Mutating a minibinder against a Burkholderia M35 metallo-endopeptidase

The target was an M35 family metallo-endopeptidase from Burkholderia, or possibly one domain of it.

Target sequence: MTNRQFRITASRLLKWSIILVERRITDLKRYDKTTKDRMIYWFNRCDENTRQYLLDGFSRHLSILKTLTPHHFVRSDPNLDRILGCVPNMVDIDNEAAHVCGPNTERRLISIAMKFCTGLRDQNMFGDSRLSTVIHEVTHFVDTFGSSDPRYGLDPTAAAWARANPDQALRNADTLTGFVIYGEKLFAE

Starting binder: DDDDDDDDDDDEEEEEEEEEEEIKFFKKDFEDFVLNFKYLLKNGEWHPATFLLEMFLEQLERFLSS

Computed backbone of the complex, before any changes:
Amino acid sequence: MTNRQFRITASRLLKWSIILVERRITDLKRYDKTTKDRMIYWFNRCDENTRQYLLDGFSRHLSILKTLTPHHFVRSDPNLDRILGCVPNMVDIDNEAAHVCGPNTERRLISIAMKFCTGLRDQNMFGDSRLSTVIHEVTHFVDTFGSSDPRYGLDPTAAAWARANPDQALRNADTLTGFVIYGEKLFAE
Amino acid sequence: DDDDDDDDDDDEEEEEEEEEEEIKFFKKDFEDFVLNFKYLLKNGEWHPATFLLEMFLEQLERFLSS
Repeated sequence: MTNRQFRITASRLLKWSIILVERRITDLKRYDKTTKDRMIYWFNRCDENTRQYLLDGFSRHLSILKTLTPHHFVRSDPNLDRILGCVPNMVDIDNEAAHVCGPNTERRLISIAMKFCTGLRDQNMFGDSRLSTVIHEVTHFVDTFGSSDPRYGLDPTAAAWARANPDQALRNADTLTGFVIYGEKLFAE
Repeated sequence: DDDDDDDDDDDEEEEEEEEEEEIKFFKKDFEDFVLNFKYLLKNGEWHPATFLLEMFLEQLERFLSS
């Protein structure tokens, strides 16, 4: 993937991310049966406190997405991680698509690994994609959700885990991501 | 002898390739839906299964209308 192709792709992924997060915020404000069913699918909860938690977090997530540009996507580099104030993650490096330094809200860099470019589709209705990776990584910033990764995956076994562990699910990057992207298919604008 | 319409041929071929690729990706999404739906039914998760079905049917309607 050339630098130009990457910038075009990153720009499209940012636009798609904004569209989907805005949809979920609108859904949460409407708070209809379909929205409650989606909340139950991922969090096993559809109460007002959970609604407000998600509204607040995704509102901050959206605000940050709107500040991002293709230049915020950089090649993964352990030395850069240290400069940003984070410890490089050397575990499971071959399976990583991207990472961020959650406490560094000044730079907002998304560090891209090889899997993002060579192993993922731009979008995937029911699984991992470049789109889900962007949304996932932004949940890690301390001023969105400050999420962690107790369970990876968007498949039904991960969703069942999330329903069985709702307190962890609300802080789990892939569960939050699933709430945003699961079942969605976007077309070029 | 051979005059005309190289541009028209290129346009048709490119549009046909886009349609084939769009169908290929939707077929893959459908296959994933089927696997996920069967898993949920097998495990007695009826409400999650119904939610998944409703989501996929909406996307199928969009695809058939495009």

All structures and outcomes here came from computing and comparing predicted complexes, and none was measured.

1. By the model's reckoning, the F25D/P48A variant was a stronger binder than the starting design. In binder helix 1, F25 had rested against target R121. The aspartate formed salt bridges with target R121 and K185, plus a backbone hydrogen bond to R121. In helix 2, A48 kept the proline's contact with target Y41 but lost R163. An acid beside two basic residues seemed the likeliest explanation, though neither mutation was tested alone. This variant became the incumbent.

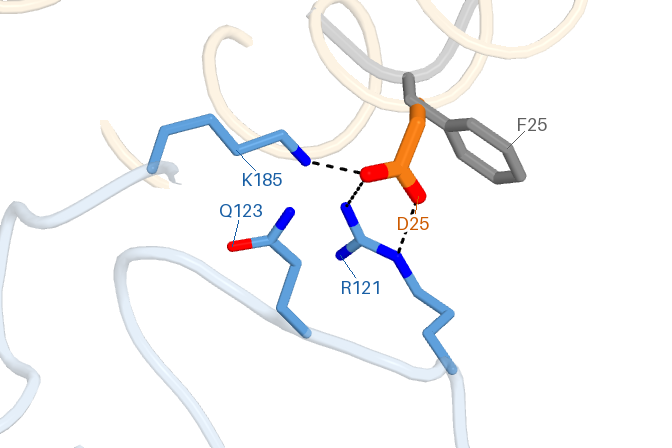
F25D beside target R121, Q123 and K185, with the old side chain in gray, the new one in orange and target residues in blue. Only one of the repeated predictions is pictured each time, with dashes for its possible hydrogen bonds; the text follows the consensus of the predictions, so the two can differ.

2. The predicted binding call for E45P with L52I was no change. Proline in the binder's loop replaced a salt bridge to target R163 with simple packing, while I52 in helix 2 touched target F126 and Y182 just as leucine had. The salt bridge therefore looked dispensable, at least in this pairing. Neither mutation was kept.

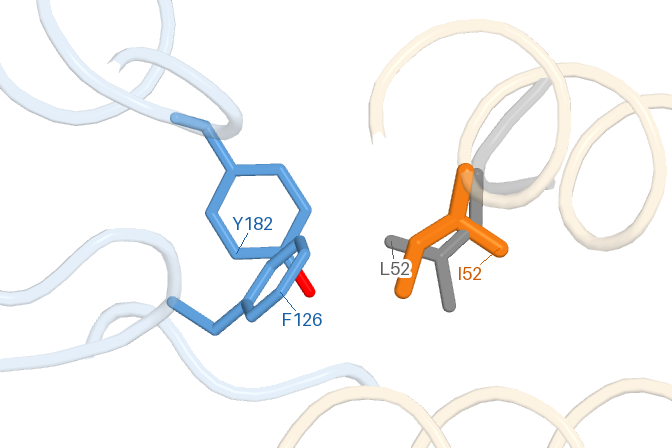
L52I with target F126 and Y182.

3. I'd call R62G with F63A a predicted loser for binding. In helix 2, glycine removed a positive charge close to target R23, and alanine gave up the ring's contact with target F187. Binder F26 also came away from target M125. Lost hydrophobic packing, or glycine's tendency to loosen a helix, may have outweighed any relief from repulsion. The incumbent stayed.

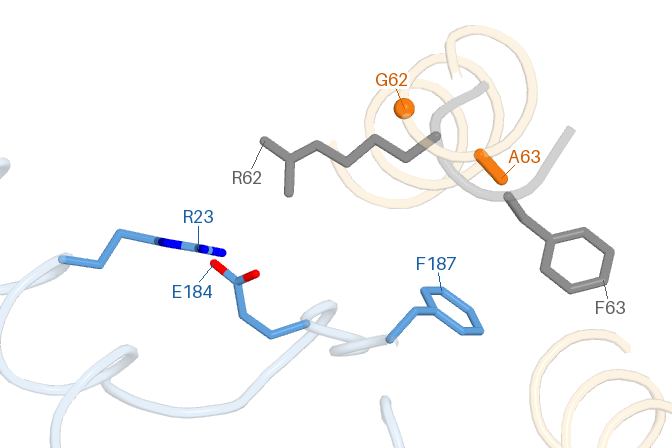
R62G and F63A near target R23, E184 and F187.

4. The E22V/F26E variant was modelled to bind about as well as the incumbent. In helix 1, valine lost the glutamate's glancing contacts with target F187 and A188. F26 had leaned on target M125, whereas E26 only grazed K185. Binder D25 lost its salt bridge to K185, and binder Q59 moved its hydrogen bond from the target backbone at G183 to that at K185. The reshuffle was not carried forward.

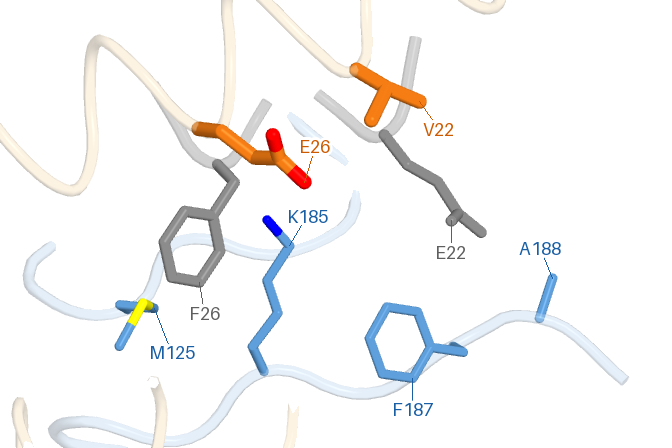
F26E and E22V with target M125, K185, F187 and A188.

5. For E45Y with F51E, the computed binding call was a large loss. F51 in helix 2 had lain across target D37, R38 and Y41. Glutamate kept only D37, putting two negative charges together. In the loop, Y45 merely brushed target R163 where there had been a salt bridge. Since losing that bridge was tolerated in round 2, I suspected F51E more. Both were dropped.

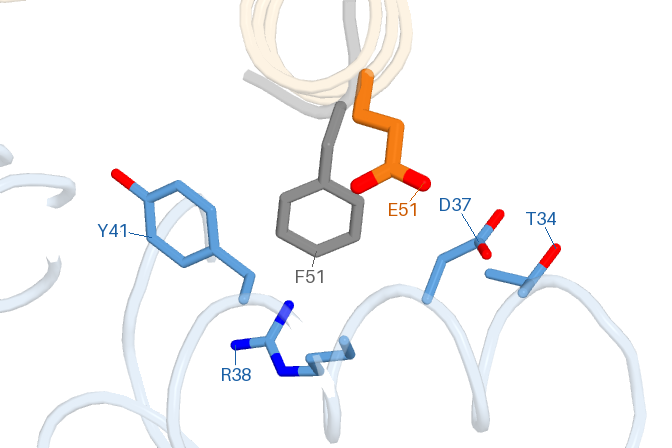
F51E beside target T34, D37, R38 and Y41.

6. Going by the prediction, I'd call L52V with M55L a winner for binding. Both sat in helix 2. V52 stayed against target Y182 and exchanged F126 for Y41, while L55 retained the methionine's contacts with target Y182 and G183. Binder F56 lost touch with target M125. Compact aliphatic side chains may have fitted better around Y182, but the contacts did not show which mutation helped. Both joined F25D and P48A in the new incumbent.

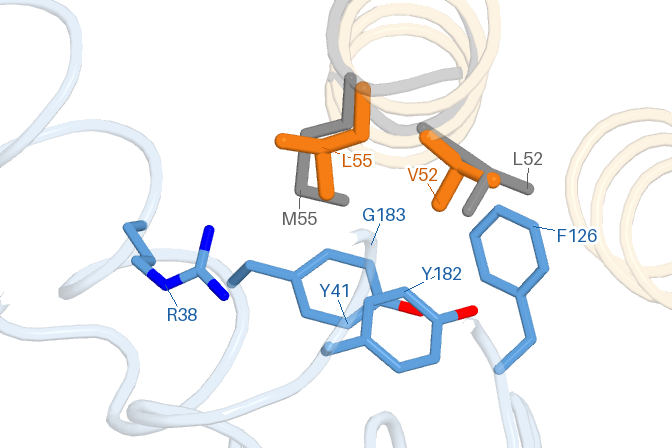
M55L and L52V among target R38, Y41, F126, Y182 and G183.

7. As the model saw it, the D25E/F33D variant was a far weaker binder than the incumbent. In helix 1, D25 had paired with target R121 and K185, and F33 had packed against target F126. The variant could not be placed reliably, leaving no new contacts to interpret. Putting a charge against an aromatic ring was a plausible cost, although the longer acid at 25 could also have contributed. The pair was discarded.

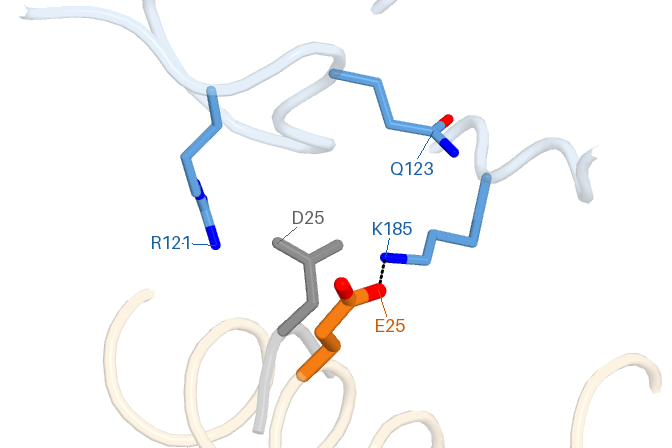
D25E with target R121, Q123 and K185.

8. The call for E22D with K28L was no change in predicted binding. Both were in helix 1, where position 22 made no lasting target contact with either acid. L28 lay against target R121 as lysine had, suggesting that a hydrocarbon chain sufficed for that contact. Removing the positive charge brought no evident benefit, and the incumbent stood.

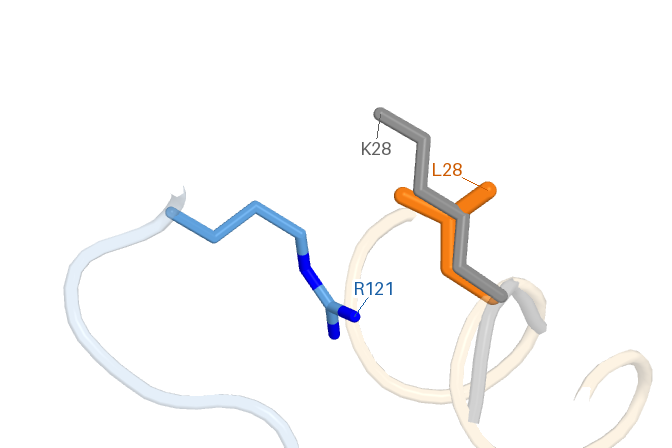
K28L next to target R121.

9. I'd rate D29W with Y39H a heavy loser for predicted binding. D29 in helix 1 had made salt bridges to target R121 and K185 and a hydrogen bond to the M125 backbone. Tryptophan offered only packing against M125 and K185. Binder D25 also lost its bonds to R121, and binder F26 left M125, although binder D32 gained a bridge to R121. Further along the helix, H39 still touched target P156 and hydrogen-bonded to T157. The disrupted charge network made D29W the likelier cause, and neither mutation was retained.

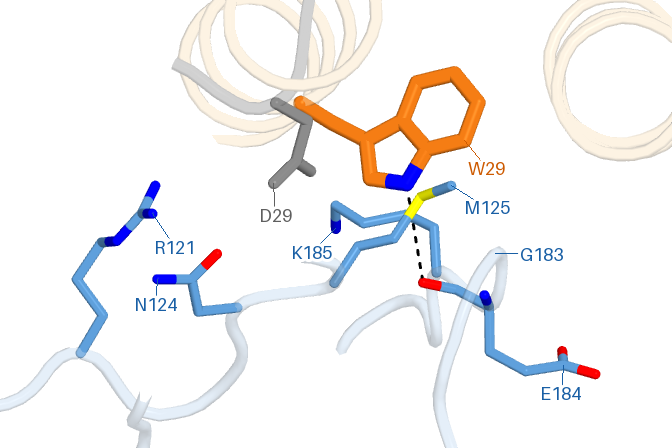
D29W among target R121, N124, M125, G183, E184 and K185.

10. By the model's estimate, the K28L/Y39F variant was about as good a binder as the incumbent. L28 again rested on target R121, and F39 preserved the tyrosine's packing against target P156 and T157, so the hydroxyl appeared to add little. Binder Q59 lost contact with target K185. The incumbent remained.

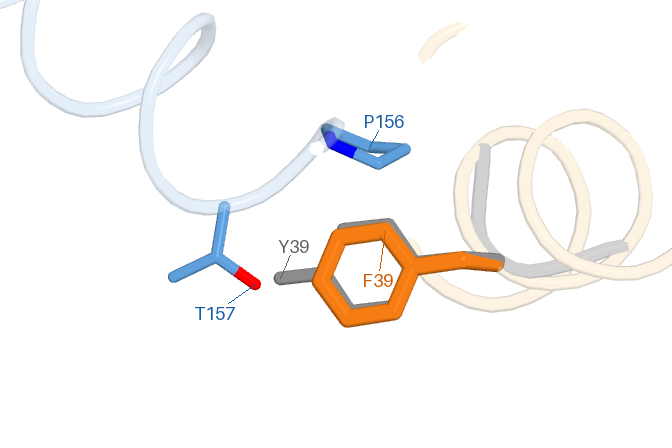
Y39F against target P156 and T157.

11. The modelled binding call for E18I with E54R was no change. Position 18 in helix 1 had no stable target contact either way. In helix 2, arginine turned a like-charge approach to target D37 into a salt bridge, but came close to the positive target K33, perhaps trading one repulsion for another. Binder R62 gained a bridge to target E184, while binder Q59 slipped off target K185. Neither mutation went forward.

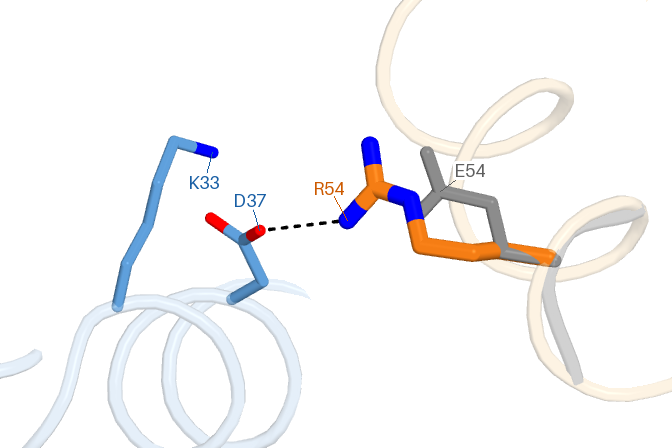
E54R with target K33 and D37.

12. I'd call D32Y with F63Y neutral for predicted binding. In helix 1, Y32 reached target N124 and G127 as well as F126, which the aspartate had already touched. In helix 2, Y63 lacked the phenylalanine's steady contact with target F187. Binder V52 picked up target F126, and binder Q59 lost target K185. These changes may have cancelled or each mattered little. The incumbent was unchanged.

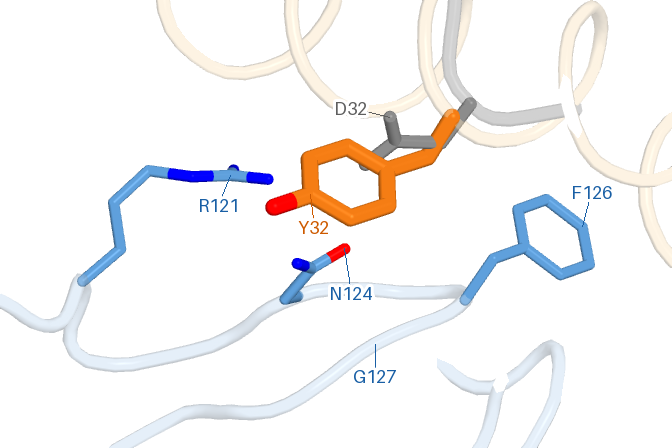
D32Y near target R121, N124, F126 and G127.

13. The N36L/V52W variant was expected to bind about as strongly as the incumbent. In helix 1, leucine gave up a hydrogen bond to target Y182 and packed against F126, P156 and Y182. In helix 2, tryptophan added target R38 and G183 to the valine's contacts. Binder H47 gained a hydrogen bond to target D37, but binder L40 left target P156, and binder F51 exchanged target Y41 for T34. The extra bulk seemed to redistribute packing without improving it, and the pair was set aside.

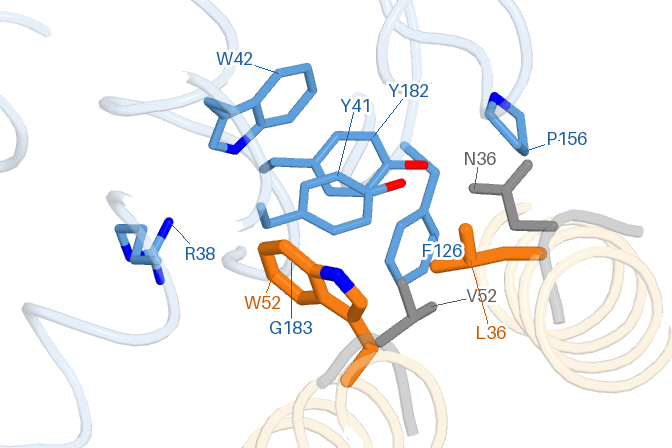
V52W and N36L among target R38, Y41, W42, F126, P156, Y182 and G183.

14. For D29E with F51E, the predicted binding call was a large loss. D29 in helix 1 had engaged target R121, K185 and M125, while F51 in helix 2 had covered target D37, R38 and Y41. No trustworthy bound arrangement emerged for the variant. F51E had also featured in the steep drop of round 5, so this result could not show whether glutamate at 29 was harmful by itself. Both were rejected.

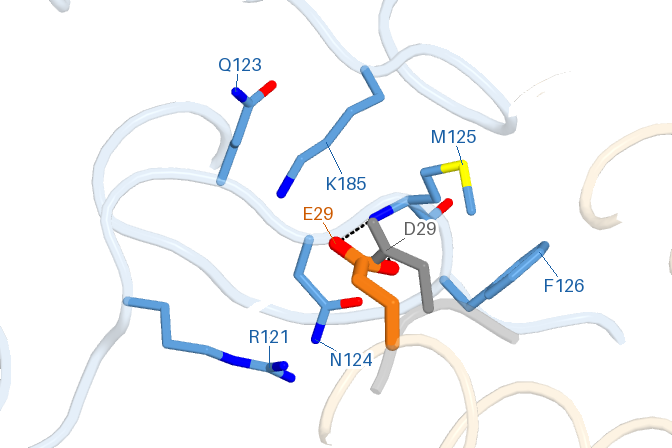
D29E with target R121, Q123, N124, M125, F126 and K185.

15. On the computed evidence, I'd call D32K with Y39F neutral for binding. Despite its reversed charge, K32 in helix 1 still lay against target F126, suggesting that this contact depended little on charge. F39 kept target P156 but lost T157, and binder V52 came off target Y182. The incumbent held.

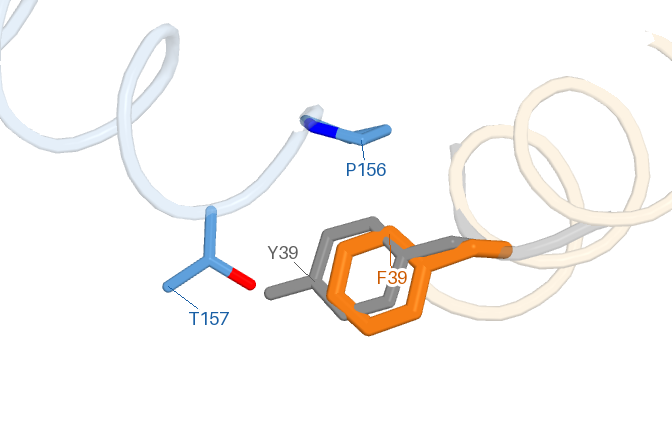
Y39F beside target P156 and T157.

16. By the model's reckoning, the N36D/Y39F variant bound about as well as the incumbent. In helix 1, D36 reproduced the asparagine's packing against target P156 and its hydrogen bond to Y182, plausibly because both side chains can accept a bond from a tyrosine hydroxyl. F39 kept both target P156 and T157. Neither mutation was adopted.

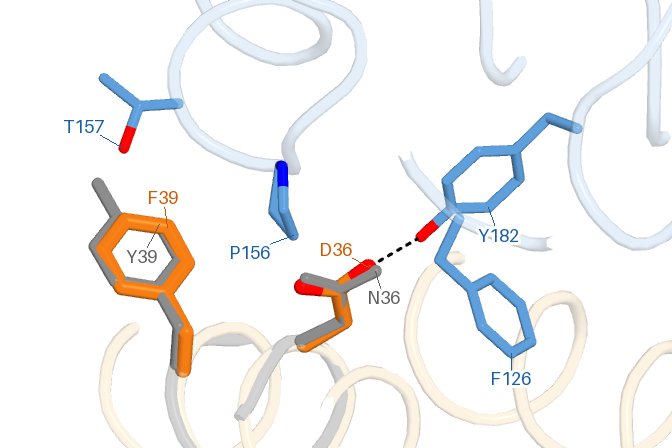
N36D and Y39F with target F126, P156, T157 and Y182.

The best design overall came from round 6. It carried F25D, P48A, L52V and M55L, had a confidently modelled interface, and was predicted to bind better than the start.

Final binder: DDDDDDDDDDDEEEEEEEEEEEIKDFKKDFEDFVLNFKYLLKNGEWHAATFVLELFLEQLERFLSS

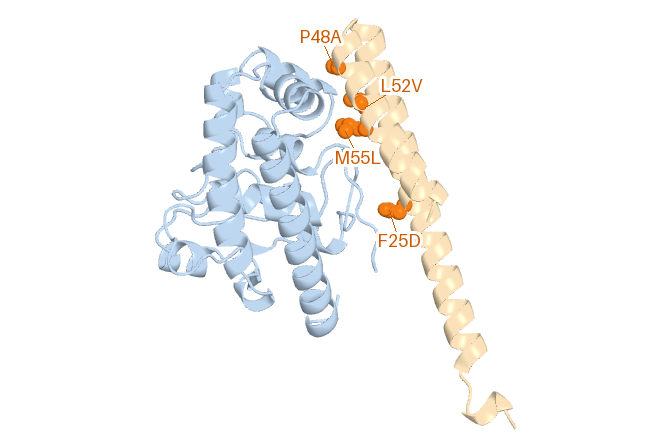
The whole final complex, with the target in pale blue, the binder in pale orange and side chains that differ from the start as orange spheres.

For this target, the predictions favored aspartates at binder positions 25 and 29, facing target R121 and K185. They also favored hydrophobic packing, with binder F33 on target F126, binder F51 across target D37, R38 and Y41, and valine and leucine at 52 and 55 around target Y182. Alanine at 48 was enough to keep contact with target Y41. Binder positions 28, 32, 36, 45 and 54 looked more forgiving, position 39 accepted tyrosine or phenylalanine, and even tryptophan fitted at 52, though without a gain.

The predictions argued against acids at binder positions 33 and 51, a bulky aromatic at 29, and trimming 62 and 63 to glycine and alanine together. Because every mutation came with a partner, these single-position preferences remained inferences. Overall, the modelling favored short acids against the target's R121/K185 patch and nonpolar side chains against its aromatic surface.